Client: The target is a DUF4924 domain-containing protein from Flavobacteriales, and the site is almost entirely helical.

The target sequence is: MSTTAATKKLTHIVEYVLYVWQMEDVVRATQFSAETIRAMFQGQETPDLDWLLALSEKMKVEHLEEKGHVSDVLEVQTELALLHDLLTGPMEDEVYVSSFETAQPVLREFEENKMSTGLRHPTETMLTALYGWLVLKMKKEEVSLETQAALQPIREMANSLARGHVKVYQGK

The starting nanobody is: QLQLVESGGGLVQAGGSMRLSCAASGTIDDYWVGWHRQAPGKQRELVAKILLDNTIYDDSVKGRFTISRDNTKNTVYLQMNSLKVEDTAVYYCAAQEPFVPFEDYWGQGTQVTVSS

In silico complex, binder last:
Amino acid sequence: MSTTAATKKLTHIVEYVLYVWQMEDVVRATQFSAETIRAMFQGQETPDLDWLLALSEKMKVEHLEEKGHVSDVLEVQTELALLHDLLTGPMEDEVYVSSFETAQPVLREFEENKMSTGLRHPTETMLTALYGWLVLKMKKEEVSLETQAALQPIREMANSLARGHVKVYQGK
Amino acid sequence: QLQLVESGGGLVQAGGSMRLSCAASGTIDDYWVGWHRQAPGKQRELVAKILLDNTIYDDSVKGRFTISRDNTKNTVYLQMNSLKVEDTAVYYCAAQEPFVPFEDYWGQGTQVTVSS
Repeated sequence: MSTTAATKKLTHIVEYVLYVWQMEDVVRATQFSAETIRAMFQGQETPDLDWLLALSEKMKVEHLEEKGHVSDVLEVQTELALLHDLLTGPMEDEVYVSSFETAQPVLREFEENKMSTGLRHPTETMLTALYGWLVLKMKKEEVSLETQAALQPIREMANSLARGHVKVYQGK
Repeated sequence: QLQLVESGGGLVQAGGSMRLSCAASGTIDDYWVGWHRQAPGKQRELVAKILLDNTIYDDSVKGRFTISRDNTKNTVYLQMNSLKVEDTAVYYCAAQEPFVPFEDYWGQGTQVTVSS
């Protein structure tokens, strides 16, 4: 039986990255306690429990207790940056290029925010913006209609990037 | 709130074909949209879903079922060919926003019955 992470990696690579980011923060919130992680699954043994326990161990080995991402997901993030450059450059993929052009003004505005210092590639900005939005949705905090509308082009960019990933890396 | 309405179900003989439609009350461009099915006494399972032109099929239907979408009508179709008795189920249209795991929208379901 496949894990949630493995399924997302095959079906939507951006969902995969954001899921791993979310699970890293979950593990930090448990203070890396295997007992607390098991309690989240209410005594059920599932592949997702095993995966989360392994994530906790990998984060400790990679010294990610406070911040940062596991090497596995960083490799995918690099892959997304390379894919973006491929789709906008040599391939000139019309679906992705159009979605990226529509997202650019919002990405630039997000980059000009002080919280986005250190972000260099548009796909990194995209992931950061989407994760911030995801966190608000998971906390059930109200997101203004203006903010939701501003994020729409970024969501479309992410969906078209994930489409491109399937076509390029999975032979579709 | 997005609403989904299925149509096209009914009775069909094994080996036959049927097309299901799922009409959405608003734009579905940003959603995984597709069908799940639930046979009596079994858990609901994914049949097929589509986001843009990216399609995912359960192994049991690959080559027999085709999912497609019409963006101008906010409608997704499931063409079911070479139907088998084991395809008998209630088929539910579902839409899921890719990044938010608890914002699923479901239709009421349509019965598909395949007789031998």

Consultant: Nothing here is measured, as both the structures and the effects on binding are computed. Numbering runs sequentially along each chain, without an antibody scheme, and each variant is built on and compared with the best design so far.

Client: What does D30N/P98V do? In CDR1, D30 hydrogen-bonds to the target's Q152 and pairs with R155, close to the like-charged E156. In CDR3, P98 rests on the target's E15.

Consultant: It is predicted to be neutral, so the starting design stays. N30 keeps the hydrogen bond and still touches the target's R155, while V98 adds the target's H12. Losing a salt bridge may be offset by relieving repulsion.

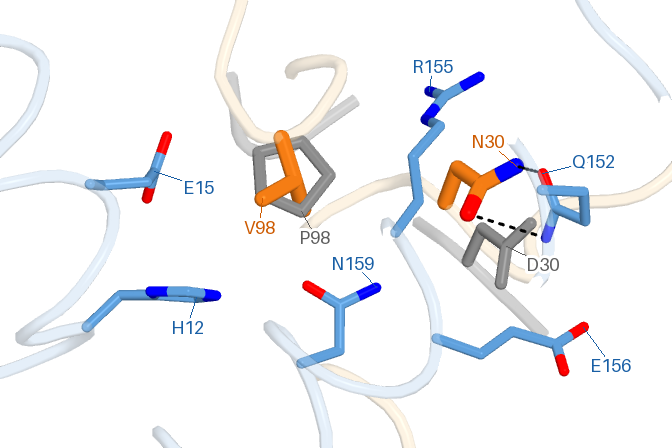
D30N/P98V near target H12, E15, Q152, R155 and E156, with old side chains gray, new ones orange and target residues blue. The close-ups each come from a single predicted structure, whose polar contacts are dashed; the description keeps to bonds found in a majority of the models.

Client: And D53G in CDR2? D53 lies against the target's R163 and forms a salt bridge with it.

Consultant: That is predicted to be strongly deleterious, and no reliable bound structure emerges. Glycine removes the charge pairing and may also loosen the loop.

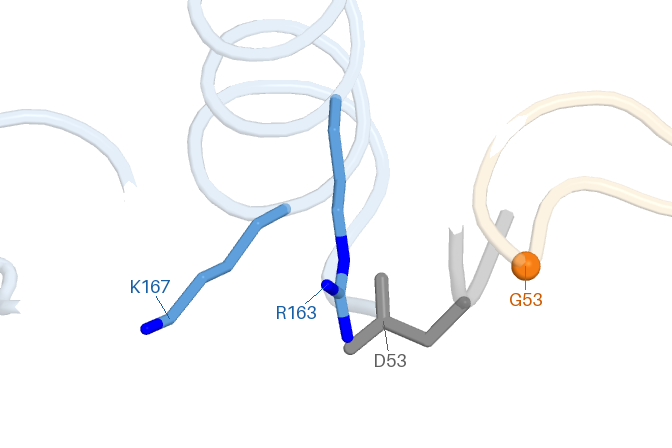
D53G beside target R163 and K167.

Client: What about I56V/Q96R? I56 in CDR2 touches the target's T11, while Q96 in CDR3 has no stable contact.

Consultant: This variant is predicted to bind better and becomes the best design so far. V56 still touches the target's T11, and R96 forms a salt bridge with the target's E15, despite its K8 nearby. The new charge pair is a plausible reason, though neither mutation is isolated.

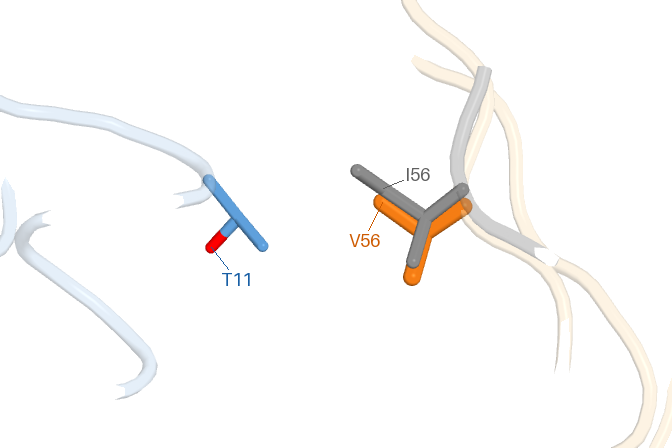
I56V beside target T11.

Client: How does W32H/R96N fare? W32 in CDR1 covers the target's T11 and H12 and hydrogen-bonds to E15, the partner of the binder's R96.

Consultant: It is predicted to impair binding severely, leaving the nanobody's placement uncertain. A smaller ring and a lost charge probably weaken the hold around the target's E15, but their shares are unknown.

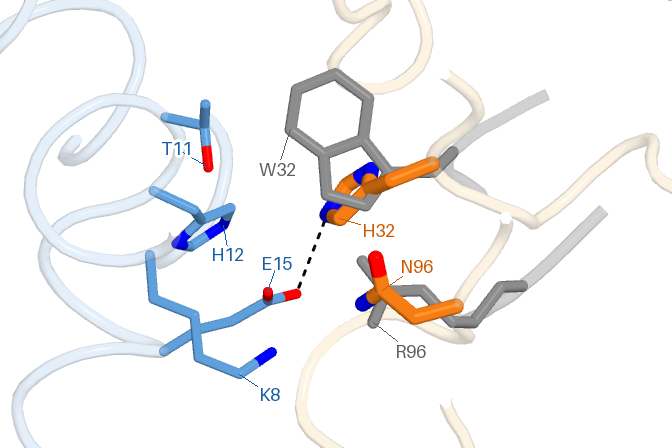
W32H/R96N near target K8, T11, H12 and E15.

Client: Take L51F/L52D, both in CDR2. L51 touches the target's N159, and L52 spans its N159, S160 and R163.

Consultant: The pair is predicted to bind far worse, with no dependable arrangement of the complex. Phenylalanine may crowd the helix, or aspartate may pay too much to shed water where leucine sits comfortably.

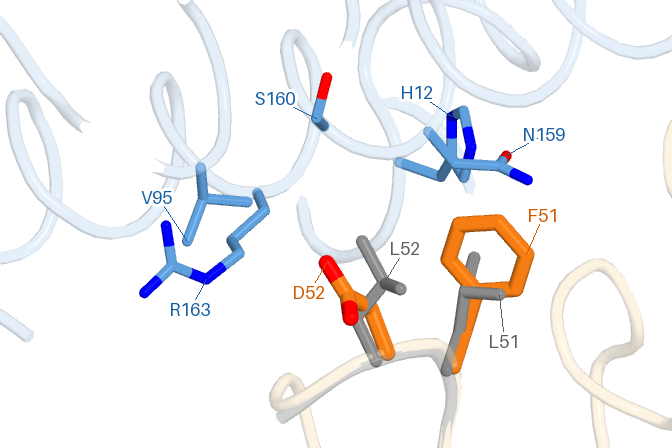
L51F/L52D laid onto the earlier design's pose, near target H12, N159, S160 and R163.

Client: And E103Y? This CDR3 glutamate forms a salt bridge with the target's K137.

Consultant: It is predicted to diminish binding sharply. Y103 finds no lasting contact, and the binder's F102 leaves the target's M138. The charge pair likely anchors this side of the loop.

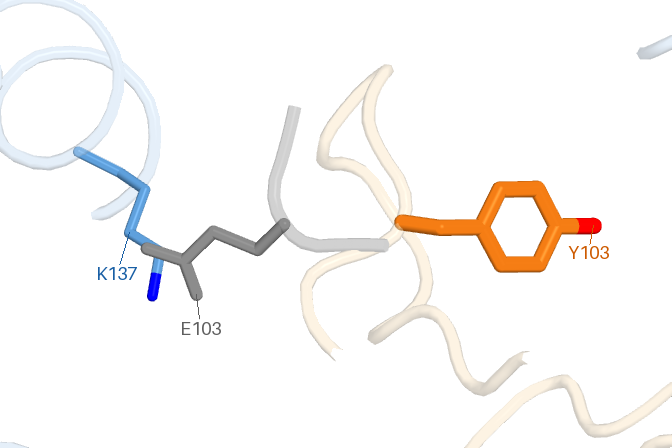
E103Y beside target K137.

Client: Its CDR3 neighbour D104 makes no consistent contact with the target. What happens with D104F?

Consultant: It is predicted to improve binding and is carried forward with I56V/Q96R. F104 makes no consistent contact either. Elsewhere, the binder's D30 gains a backbone hydrogen bond with target N159, its E97 regains a salt bridge with target R155, and its F99 trades target E15 for N159. The effect may come through loop shape, since direct contacts don't explain it.

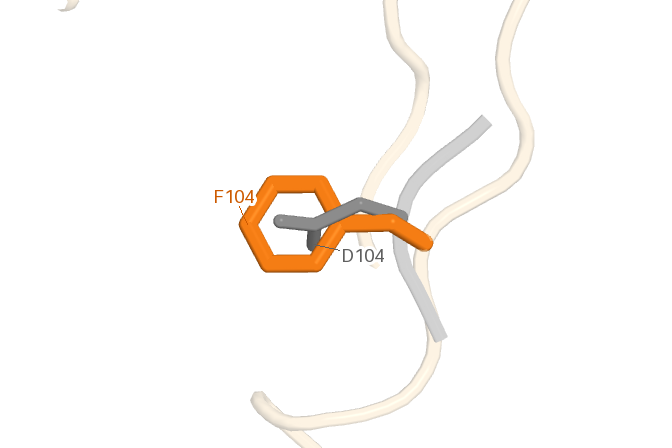
D104F, with no target residue close enough to be drawn.

Client: What about V100F? V100 in CDR3 sits against the target's W133 and K137.

Consultant: That variant is predicted to bind worse. F100 also reaches the target's L134, but the binder's E97 loses target W133 and R155, and its D30 loses the backbone bond with target N159. The bulky ring seems to displace neighbouring contacts.

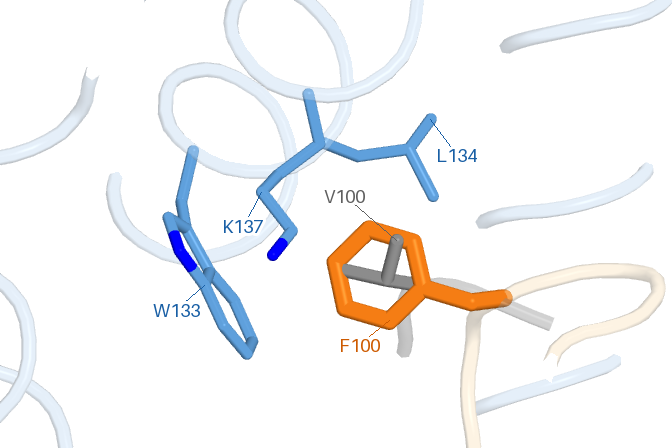
V100F near target W133, L134 and K137.

Client: And W32R/V100I? W32 meets the target's T11, H12 and E15, and V100 its W133 and K137.

Consultant: Together they are predicted to be highly deleterious, and the binding mode is unresolved. Losing the broad tryptophan ring is the more drastic change, so it is the likelier cause, but isoleucine could contribute.

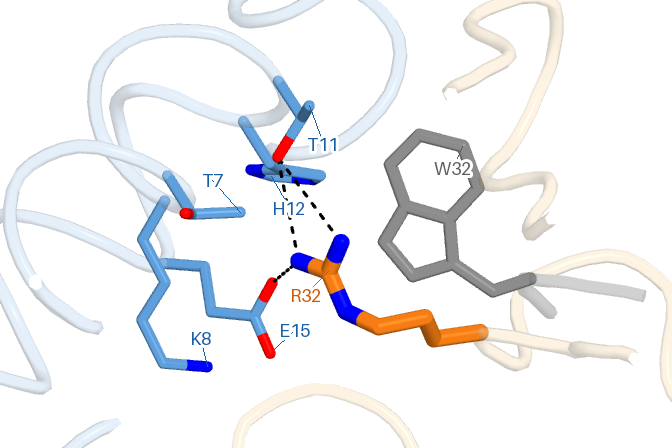
W32R near target K8, T11, H12 and E15.

Client: How about N54H/P101W? N54 in CDR2 hydrogen-bonds to the backbone of the target's T11, and P101 in CDR3 only grazes its L134.

Consultant: This is predicted to impair binding greatly. H54 exchanges that bond for contact with the target's V166. W101 spreads over the target's K8, E15, L18, Y19, Q22 and L134, hydrogen-bonding to Q22. However, the binder's W32 loses target T11 and its L52 loses target R163, so the added surface may come at the cost of the existing fit.

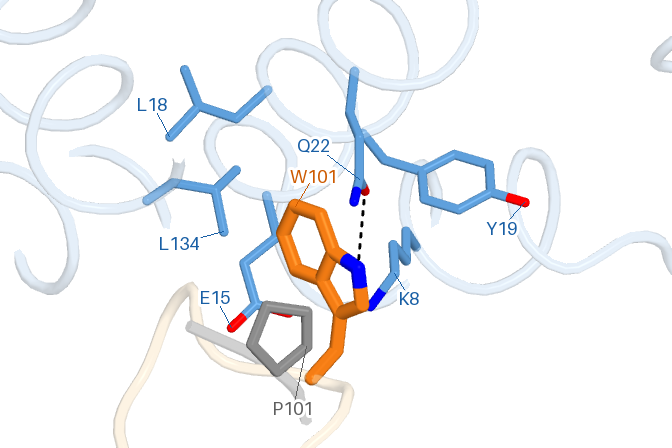
P101W among target K8, E15, L18, Y19, Q22 and L134.

Client: What does L52Y do alone? L52 currently rests on the target's N159 and R163.

Consultant: It is predicted to bind much worse, without a trustworthy structure to inspect. The space against this helix probably suits leucine better than a long, rigid ring with a polar tip.

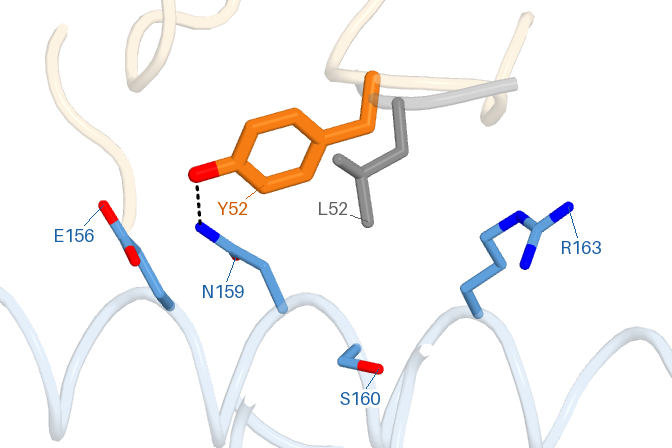
L52Y near target E156, N159, S160 and R163.

Client: And F99H? F99 in CDR3 lies among the target's H12, V14, L18, L130, W133, R155, A158 and N159.

Consultant: Histidine there is predicted to diminish binding drastically, and the nanobody cannot be placed with confidence. The pocket is largely hydrophobic, so a smaller, polar ring likely fills it poorly and is costly to bury.

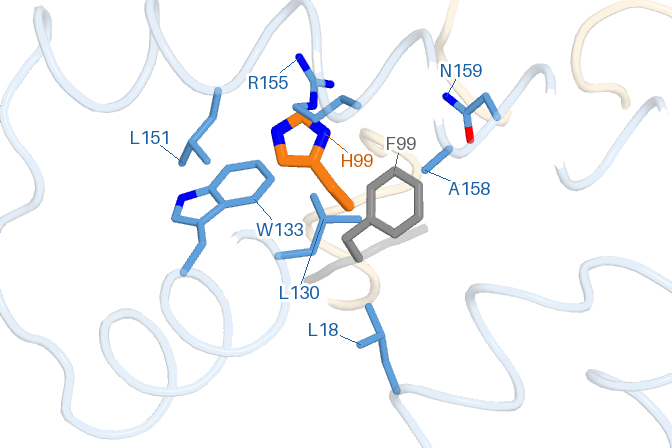
F99H laid onto the earlier design's pose, among target L18, L130, W133, R155, A158 and N159.

Client: Consider L52K/R96N. L52 contacts the target's N159 and R163, and R96 pairs with its E15.

Consultant: The combination is predicted to be very deleterious, again with no settled complex. Lysine would bring positive charge near the target's R163, and asparagine cannot keep the salt bridge. Either could be responsible.

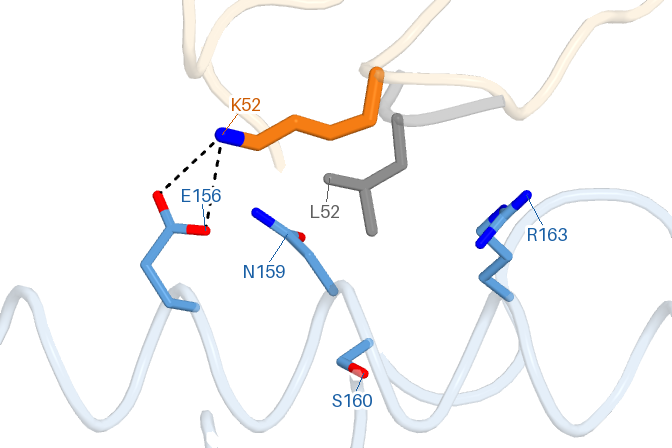
L52K near target E156, N159, S160 and R163.

Client: What about N54H by itself, where asparagine bonds to the backbone of the target's T11?

Consultant: It is predicted to bind far worse. H54 keeps that bond here and adds the target's V166, so the local contacts don't explain the result. The binder's E97 and F99 both lose target W133, and its F102 loses target K137, suggesting a shift that reaches CDR3.

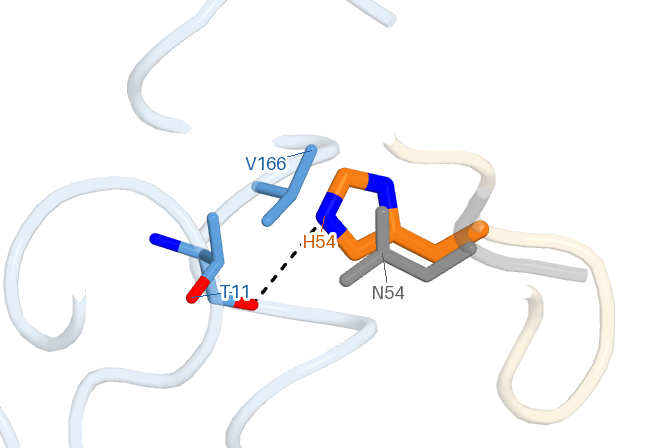
N54H near target T11 and V166.

Client: And E97Q/P101L in CDR3? E97 leans on the target's W133 and pairs with its R155, while P101 just brushes its L134.

Consultant: These mutations are predicted to impair binding heavily. Q97 scarcely reaches the target's W133 and R155, and L101 touches its Y19. The binder's D30 and F99 also lose their contacts with target N159. The missing salt bridge may matter, as may the loss of proline's stiffness.

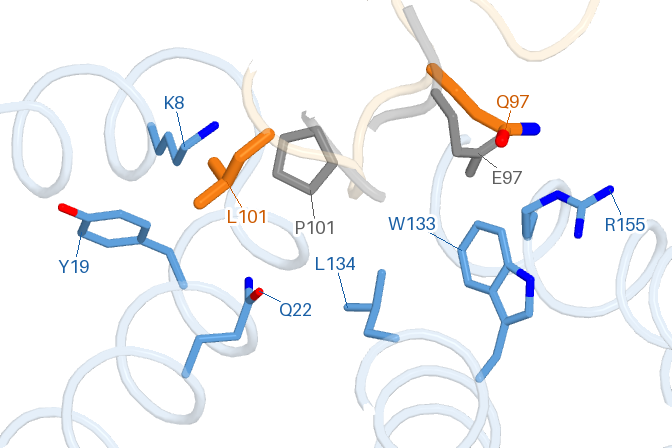
E97Q/P101L near target Y19, W133, L134 and R155.

Client: How does D30Y/F99V do? D30 engages the target's Q152, R155 and N159, and F99 fills the pocket lined by its L18, L130 and W133.

Consultant: It is predicted to be strongly deleterious. Y30 touches only the target's E156. V99 contacts the target's E15 and L130, with a backbone hydrogen bond to E15, but misses most of the pocket. Valine is probably too small, though the polar contacts lost at position 30 may count too.

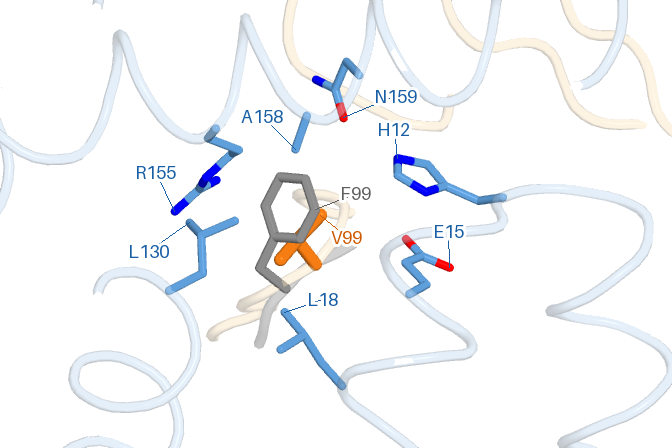
F99V near target H12, E15, L18, L130 and R155.

Client: What about N54V/V100L? N54 bonds to the backbone of the target's T11, and V100 touches its W133 and K137.

Consultant: This pair is predicted to boost binding and becomes the best design so far. V54 gives up the hydrogen bond and settles against the target's R163 and V166. L100 keeps the target's W133 and K137 and adds L134, while the binder's E97 retains its partners. Modest aliphatic side chains seem to add packing without disruption, though neither mutation can be credited alone.

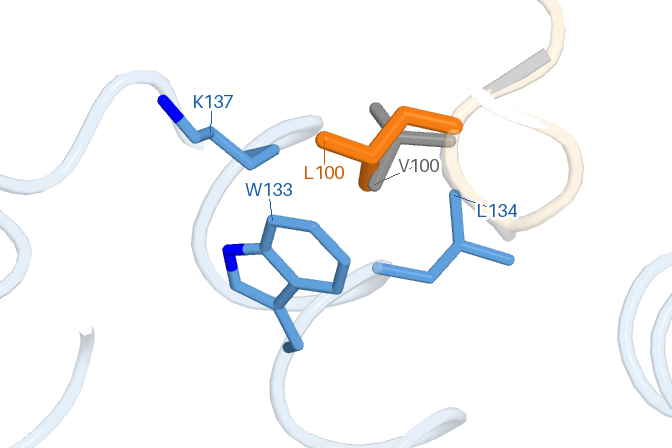
V100L near target W133, L134 and K137.

Client: Which design comes out best overall?

Consultant: The one carrying N54V/I56V/Q96R/V100L/D104F. It is predicted to bind far better than the start, and its interface is modelled with confidence.

Its sequence is: QLQLVESGGGLVQAGGSMRLSCAASGTIDDYWVGWHRQAPGKQRELVAKILLDVTVYDDSVKGRFTISRDNTKNTVYLQMNSLKVEDTAVYYCAAREPFLPFEFYWGQGTQVTVSS

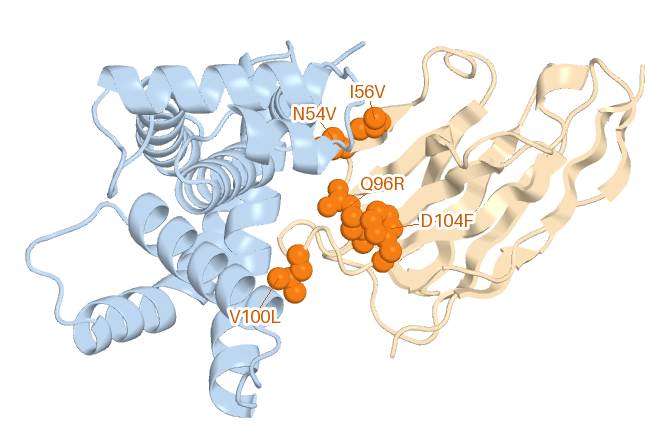
The final complex, with the target pale blue, the binder pale orange and side chains that differ from the start as orange spheres.

Client: So what does this target want from a binder?

Consultant: The predictions favor a hydrophobic centre ringed by matched charges. The binder's F99 fills the pocket around target L18, L130 and W133, its W32 covers target T11 and H12, and its L51 and L52 lie along the helix bearing target N159. Around these, the binder's acidic D53, E97 and E103 meet target R163, R155 and K137 respectively, and its R96 meets target E15. Single mutations support F99, L52, D53 and E103 most directly.

They also favor valine at binder position 54 together with leucine at 100, and phenylalanine at 104, which seems to act indirectly. They disfavor a polar ring at 99, removal of the acids at 53 or 103, and the rings tried at 52, 54 and 100. Extra contact from a bulky side chain is best avoided when it dislodges contacts the binder already makes.